# Designing a minibinder for YALI0C16049p

The target is YALI0C16049p from Yarrowia.

Target sequence: MTMELYSYVGNSRSYAIFYILDKAGVKFTLKESLKGGVFPEDMDARFPLRKIPDLVDGDFHLRETMAVTTYLGEKYADKLGNFVPLTTLEHTKALEWMSFANTEHIPTCSLAGLMIMGQREYVQKDFARLVGIANRNVDVVLEPFLKNNTFLIGERLTYVDVFVAGATLRGFTQLWDKKWQAAHPHFTRWFKTVVNQPEFVKLFGETELCQVFKAPK

Starting binder sequence: SSPNMVRVNLSDYSPEERKKLKRFLKFRKESHGSSPISDDFDDDSPVELPKSVYLQFLDLLYFF

Predicted structure:
Amino acid sequence: MTMELYSYVGNSRSYAIFYILDKAGVKFTLKESLKGGVFPEDMDARFPLRKIPDLVDGDFHLRETMAVTTYLGEKYADKLGNFVPLTTLEHTKALEWMSFANTEHIPTCSLAGLMIMGQREYVQKDFARLVGIANRNVDVVLEPFLKNNTFLIGERLTYVDVFVAGATLRGFTQLWDKKWQAAHPHFTRWFKTVVNQPEFVKLFGETELCQVFKAPK
Amino acid sequence: SSPNMVRVNLSDYSPEERKKLKRFLKFRKESHGSSPISDDFDDDSPVELPKSVYLQFLDLLYFF
Repeated sequence: MTMELYSYVGNSRSYAIFYILDKAGVKFTLKESLKGGVFPEDMDARFPLRKIPDLVDGDFHLRETMAVTTYLGEKYADKLGNFVPLTTLEHTKALEWMSFANTEHIPTCSLAGLMIMGQREYVQKDFARLVGIANRNVDVVLEPFLKNNTFLIGERLTYVDVFVAGATLRGFTQLWDKKWQAAHPHFTRWFKTVVNQPEFVKLFGETELCQVFKAPK
Repeated sequence: SSPNMVRVNLSDYSPEERKKLKRFLKFRKESHGSSPISDDFDDDSPVELPKSVYLQFLDLLYFF
């Protein structure tokens, strides 16, 4: 029985998945689909949407980053201990946080970042709207919550923190500069705590935060 | 000890992908205050990048 993951290290939707697999000591095959946009030959038969991450675990096929993350967390819970949600309420809040990150931060932070890098056409009004949504999400949800909470679930690090850090990482490396960070100290402290975990650094390297934001021309 | 470095062979990338790498590194120099490599790198020679910088570049190329 083999486990296969369709992704690449550094994919914004896959940080928690790689972290879980490494932390649990799981052997798997990385079906890297990437240089030059080349997908593995078997991908269309298994995952015709051509979206990643996707998981194959023996005969079990699973798409969607929230589902894959949850599946792996539960499958390897005995090796992960408190790194996973433990109660019904914690699982419910984990779903809420991952859904928030997946629908509110990945689309906004990533698309704004792609405009900065020229991978998507820069349109100033669209850029301003995406950044505005991302900033409001932080102002209304993340900063106030993290003022009174060290972590997102149960006052300890879980894969939910890694999931949300992955979803917001492009914001911290491309959008949210030193001045912005000073205005959002609780969210920034939380992000630094997560990305500076020894296992995060081992897997993804040291994350340098944006110092000065420069809008694209 | 330094962060992990990744050796990137530019000949593995198309001319268009190499342009994107140069744009990405210029942005990083402007936004982070330093460049991870020199300005005059040779397209035929490998470059050394910090692991996180390389991973962020890959995500730029392949994000869906």

All structures and outcomes here are computed predictions, with no laboratory measurement behind them.

## Step 1

Q: What is the predicted effect on binding of mutating the binder's F to W at position 27, F to Y at 63 and F to L at 64?

A: Neutral, so the starting design remains the baseline. W27 adds a hydrogen bond to the target's K214 backbone, and Y63 adds one to target R13. Lost packing against target I106 and K51 may offset these gains.

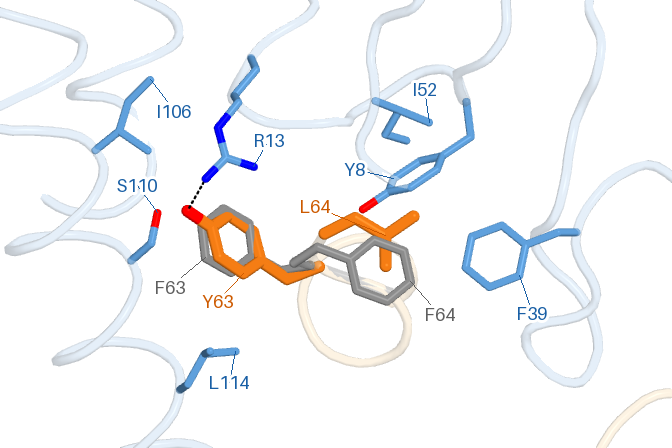
F to Y at 63 and F to L at 64, with old side chains gray, new ones orange and target residues, including R13, F39 and I106, blue. In every panel, a dashed line is a polar contact in that particular model; the text counts only contacts that most of the models share.

## Step 2

Q: Do F to Y at position 27 and Q to V at 56 improve recognition of the target?

A: No, predicted recognition worsens, and the baseline stays. In the first helix, Y27 gains hydrogen bonds to the target backbone but leaves target M117. In the second, the shorter V56 hardly reaches target L169 and T173, where glutamine rested. Either loss could matter.

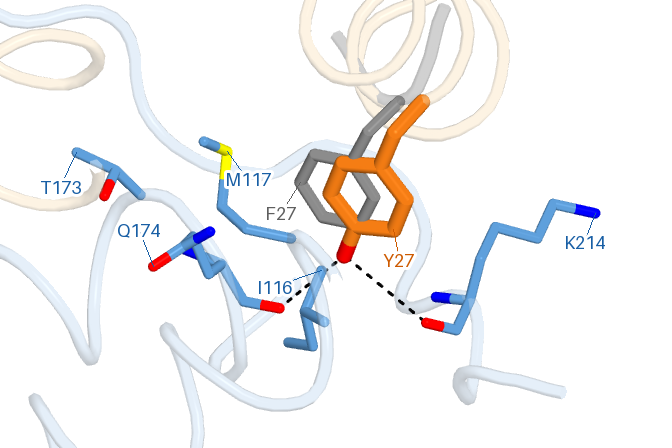
F to Y at 27, beside target I116, M117, Q174 and K214.

## Step 3

Q: Are F to W at position 27 and F to Q at 64 likely to harm binding?

A: No, they are predicted to help, and both enter the baseline. W27 keeps the old ring's partners, target I116, M117 and Q174. The terminal Q64 gives up packing against target F39 and K51 but keeps its backbone bond to target R13. New contacts from binder S31, Y62 and F63 suggest a better overall fit.

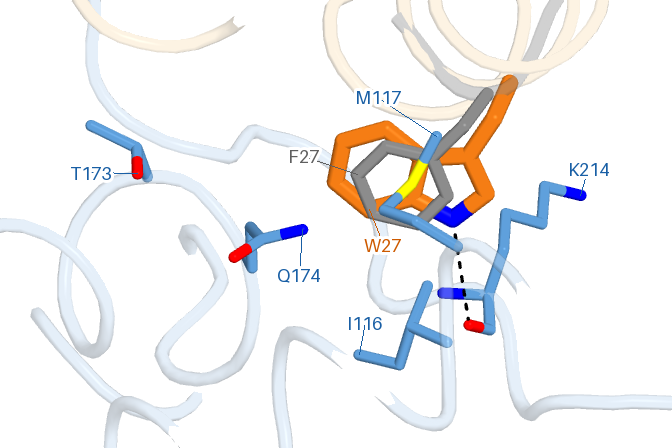
F to W at 27, beside target I116, M117 and Q174.

## Step 4

Q: Do L to Y at position 55 and F to Q at 63 leave affinity intact?

A: No, predicted affinity drops, and neither is kept. Y55 still lies against target V9 and F204. Q63 forms hydrogen bonds to target S110 and R170 but loses the ring's packing around target S12, R13 and I106. Polar bonds may be a poor substitute for an aromatic ring here.

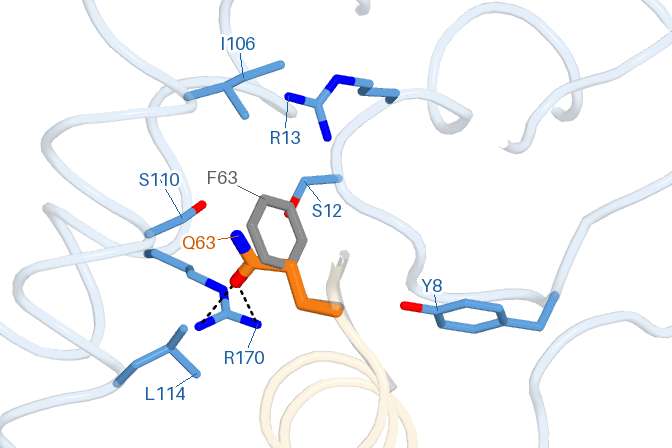
F to Q at 63, among target R13, I106, S110 and R170.

## Step 5

Q: What is the predicted effect of N to I at position 4, R to W at 28 and S to T at 31?

A: Positive. All three join the baseline. I4, in a loop, meets target V201 and bonds through its backbone to target E206. W28 trades a salt bridge with target E208 for contact with target T173. T31 keeps its backbone bonds to target Q211 and V212 and, with an extra methyl group, packs against V212 and K214. Added nonpolar contact is a plausible shared cause.

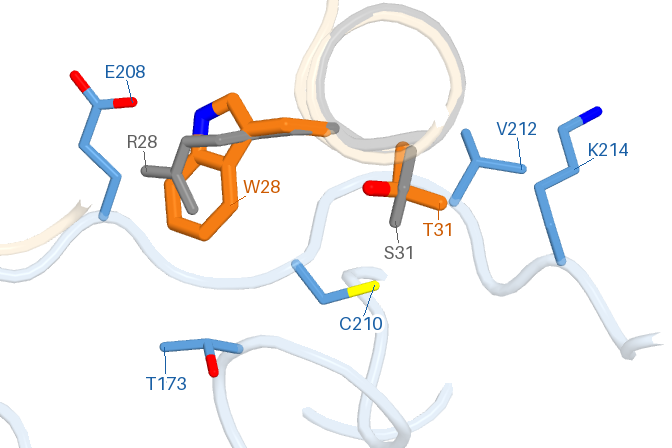
S to T at 31 and R to W at 28, near target T173, E208, V212 and K214.

## Step 6

Q: Do P to F at position 3 and R to K at 23 confer better recognition?

A: No, predicted recognition is about the same, and the baseline stands. F3 settles against target E206 and E208, while K23 touches target M117 without arginine's hydrogen bond to its backbone. The effects may cancel, or both may be small.

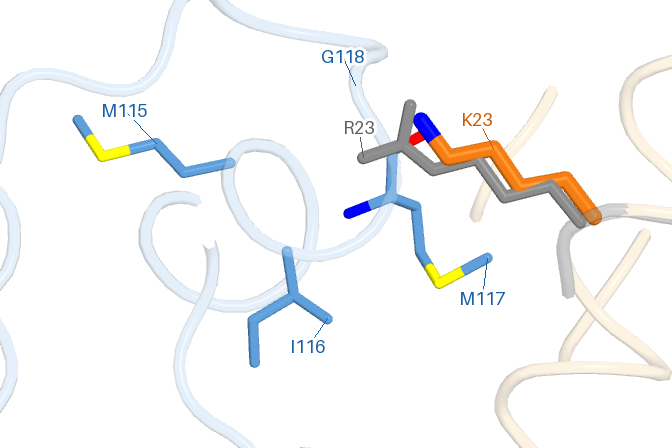
R to K at 23, beside target I116, M117 and G118.

## Step 7

Q: Are P to F at position 3, R to K at 23 and F to Y at 63 likely to be harmful?

A: No, they are predicted to be neutral, and none is kept. Y63, the only addition to the mutations of step 6, hydrogen-bonds to target R13 and retains most of the ring's packing. Its hydroxyl appears tolerated but brings no clear benefit.

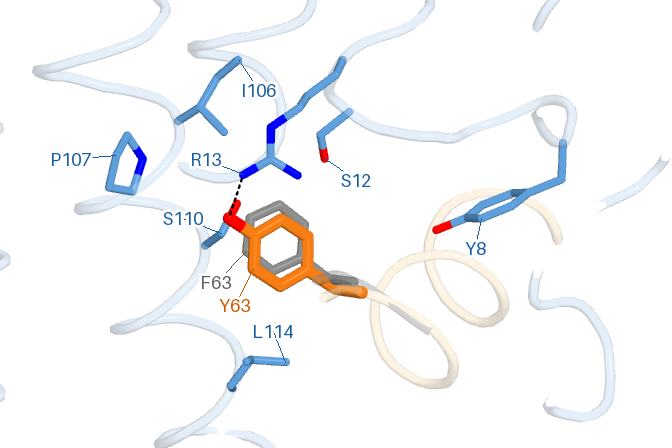
F to Y at 63, among target R13, I106, S110 and L114.

## Step 8

Q: Is affinity intact after S to A at position 45 and Y to A at 62?

A: No, predicted affinity falls sharply, so the baseline stays. A62 still touches target Y8 and L34 but loses target K35 and G36, including a hydrogen bond. Binder position 45 has no stable contact before or after, so the missing ring is the likelier cause, though binder K20 and R23 also lose hydrogen bonds.

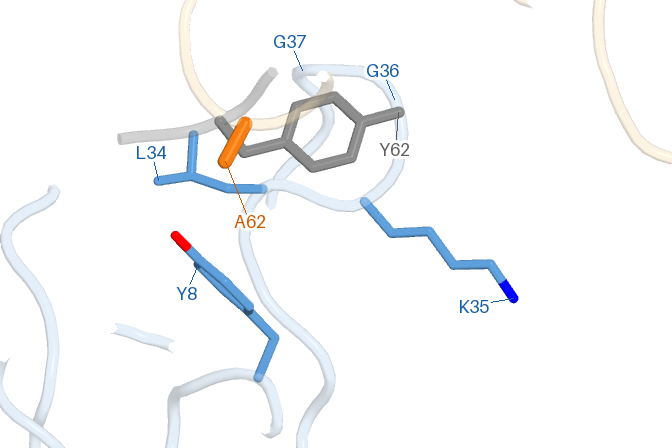
Y to A at 62, beside target Y8, L34, K35 and G36.

## Step 9

Q: What is the predicted effect of F to Y at position 24, W to L at 28 and D to I at 59?

A: Strongly negative, and all are discarded. The model cannot place this variant reliably, so its contacts are unknown. In the baseline, D59 hydrogen-bonds to target Y8 and S12 and pairs with the charge of target R170. An isoleucine side chain can do neither, although the other mutations may contribute.

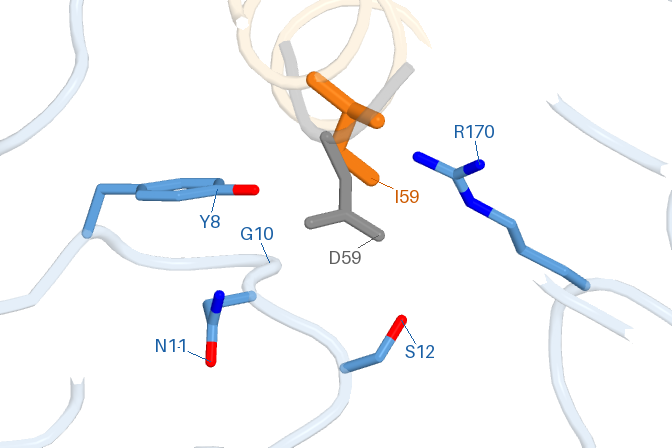
D to I at 59, near target Y8, S12 and R170.

## Step 10

Q: Do I to N at position 4, Y to A at 62 and F to Y at 63 improve recognition?

A: No, predicted recognition worsens, and the baseline holds. N4 lets go of target V201 and E206, A62 retains only target Y8, and Y63 only target L114. Both ends of the binder seem to loosen.

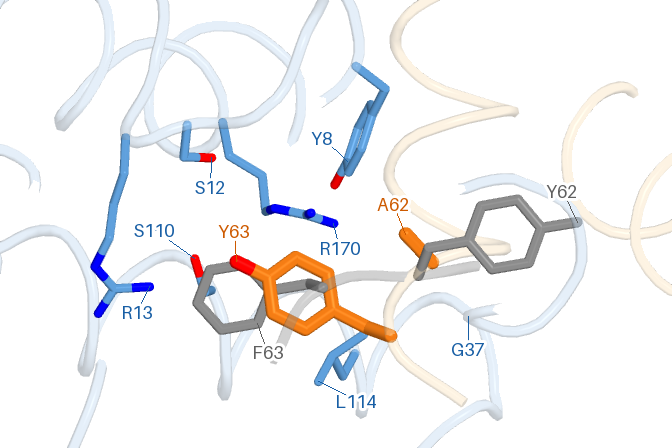
F to Y at 63 and Y to A at 62, near target Y8, R13 and L114.

## Step 11

Q: Are I to Y at position 4, E to D at 30 and L to R at 60 likely to harm binding?

A: Yes, severe harm is predicted, and none is kept. Y4 loses the backbone bond to target E206, while D30 still meets target K214. R60 loses leucine's contacts with target L114 and R170, and its positive charge may be unwelcome so near that arginine.

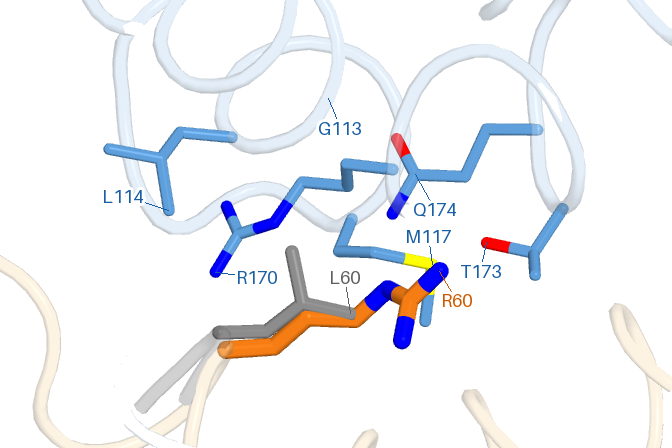
L to R at 60, among target L114, M117, R170 and Q174.

## Step 12

Q: Do F to E at position 24 and L to F at both 60 and 61 preserve affinity?

A: No, predicted affinity drops steeply, and the baseline stays. No dependable bound structure emerges. E24 puts a charge where a ring lay against the nonpolar target M117, and the new rings may crowd the area around target Q119, but both ideas are conjecture.

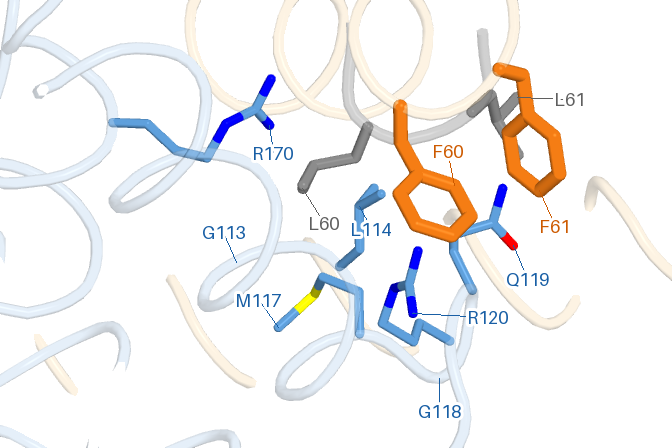
L to F at 60 and 61, laid onto the baseline's pose near target L114, M117 and Q119.

## Step 13

Q: What is the predicted effect of P to F at position 3, K to L at 20, K to R at 22 and L to G at 60?

A: Positive. All four enter the baseline. F3 lies against target E206 and E208, and L20 exchanges a hydrogen bond to target Q119 for packing along target M117, G118 and Q119. R22 makes no lasting contact, and G60 only grazes the target. Removing bulk may let the binder settle differently, since W27 and S35 gain hydrogen bonds to target K214 and E208, but no single mutation can be credited.

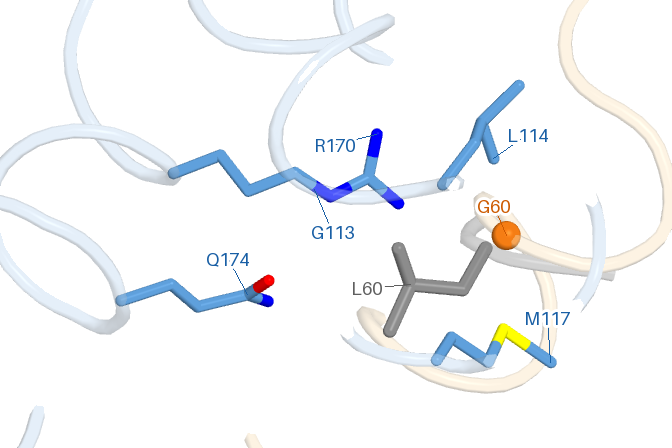
L to G at 60, near target L114, M117 and R170.

## Step 14

Q: Do S to N at position 35, K to Y at 51, L to N at 58 and F to N at 63 improve recognition?

A: No, predicted recognition is far worse, and all are dropped. N35 loses the hydrogen bond to target E208, and Y51 the one to the target's L203 backbone. Position 58 remains marginal. N63 gives up nearly all the ring's packing, echoing step 4.

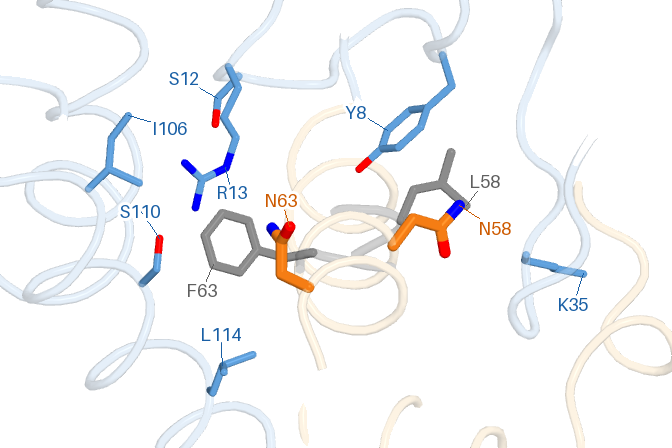
F to N at 63 and L to N at 58, near target Y8, R13 and I106.

## Step 15

Q: Are S to A at position 34 and F to Y at 63 likely to be harmful?

A: No, the prediction is neutral, and the baseline is unchanged. Neither residue at 34 engages the target steadily. Y63 again bonds to target R13 and stays against target S110 and L114, apparently serving as well as phenylalanine.

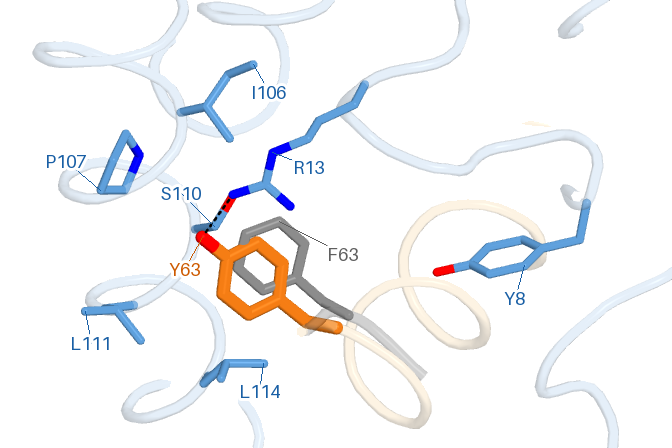
F to Y at 63, among target R13, S110, L111 and L114.

## Step 16

Q: Do F to Y at position 3 and Y to A at 62 leave affinity intact?

A: Yes, predicted affinity is intact, though neither is adopted. Y3 keeps target E206 and E208, while A62 retains only target Y8. Despite steps 8 and 10, the ring at 62 appears dispensable in this setting. The contacts do not explain the difference.

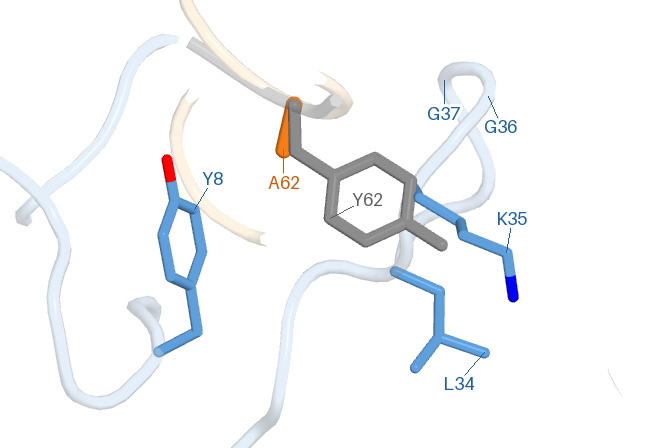
Y to A at 62, beside target Y8, L34, K35 and G36.

## Step 17

Q: What is the predicted effect of R to L at position 23, T to I at 31 and L to Y at 61?

A: Strongly negative, so the baseline stands. I31 keeps its backbone bonds to target Q211 and V212. However, binder L23, Y61 and the unchanged L20 all lose touch with target M117, and uncovering that methionine may account for the decline.

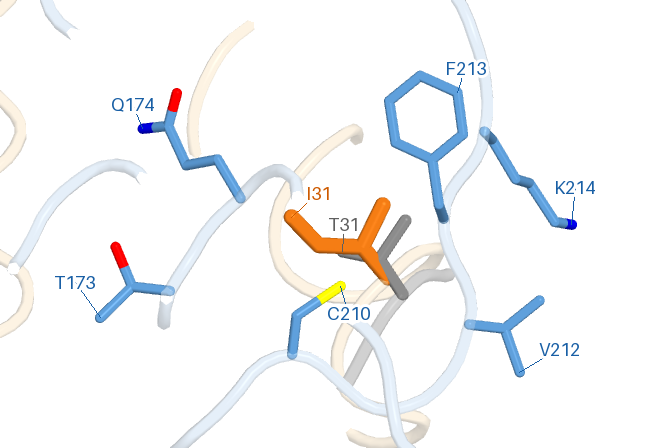
T to I at 31, near target Q174, C210, V212 and K214.

## Step 18

Q: Do F to L at position 24, W to Y at 27 and F to Y at 63 confer better recognition?

A: No, predicted recognition worsens greatly, and none is kept. L24 still meets target M117, and Y27 even adds contacts. Y63, however, holds only target L114, and binder Q56 and F57 lose contacts, which suggests a poorer fit along the second helix and tail.

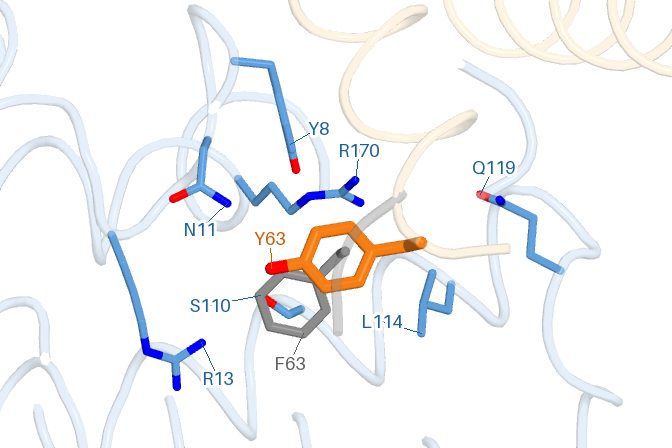
F to Y at 63, near target R13, S110 and L114.

## The final design

The best design is the baseline from step 13, which combines the mutations of steps 3, 5 and 13 and is predicted to bind far better than the start.

Final sequence: SSFIMVRVNLSDYSPEERKLLRRFLKWWKETHGSSPISDDFDDDSPVELPKSVYLQFLDGLYFQ

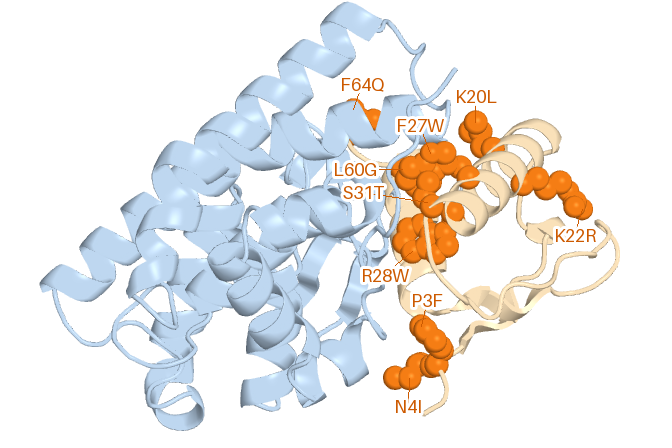
The whole final complex, with the target pale blue, the binder pale orange and side chains that differ from the start as orange spheres.

## What this target wants

Because the mutations come in groups, preferences at single positions are inferences.

Around target I116 to Q119, the predictions favor nonpolar cover from binder L20, F24, W27, F57 and L61, with R23 bonding to the target backbone. Along target V201 to K214, they favor packing from binder F3, I4, W28 and T31, supported by hydrogen bonds from H32, S35, K51 and the backbone of T31.

In the second helix and tail, they favor a long polar Q56 against target T173, an acidic D59 facing target Y8, S12 and R170, and an aromatic ring at 63. Phenylalanine is the safer ring there, since tyrosine is neutral at best. Binder Y62 packs broadly but is not always needed, and glycine is accepted at 60.

The predictions argue against amide side chains at 63, arginine or phenylalanine at 60, tyrosine at 27, a nonpolar residue at 59, and combinations that uncover target M117. An extra hydrogen bond is no assurance of better predicted binding, especially when it costs packing.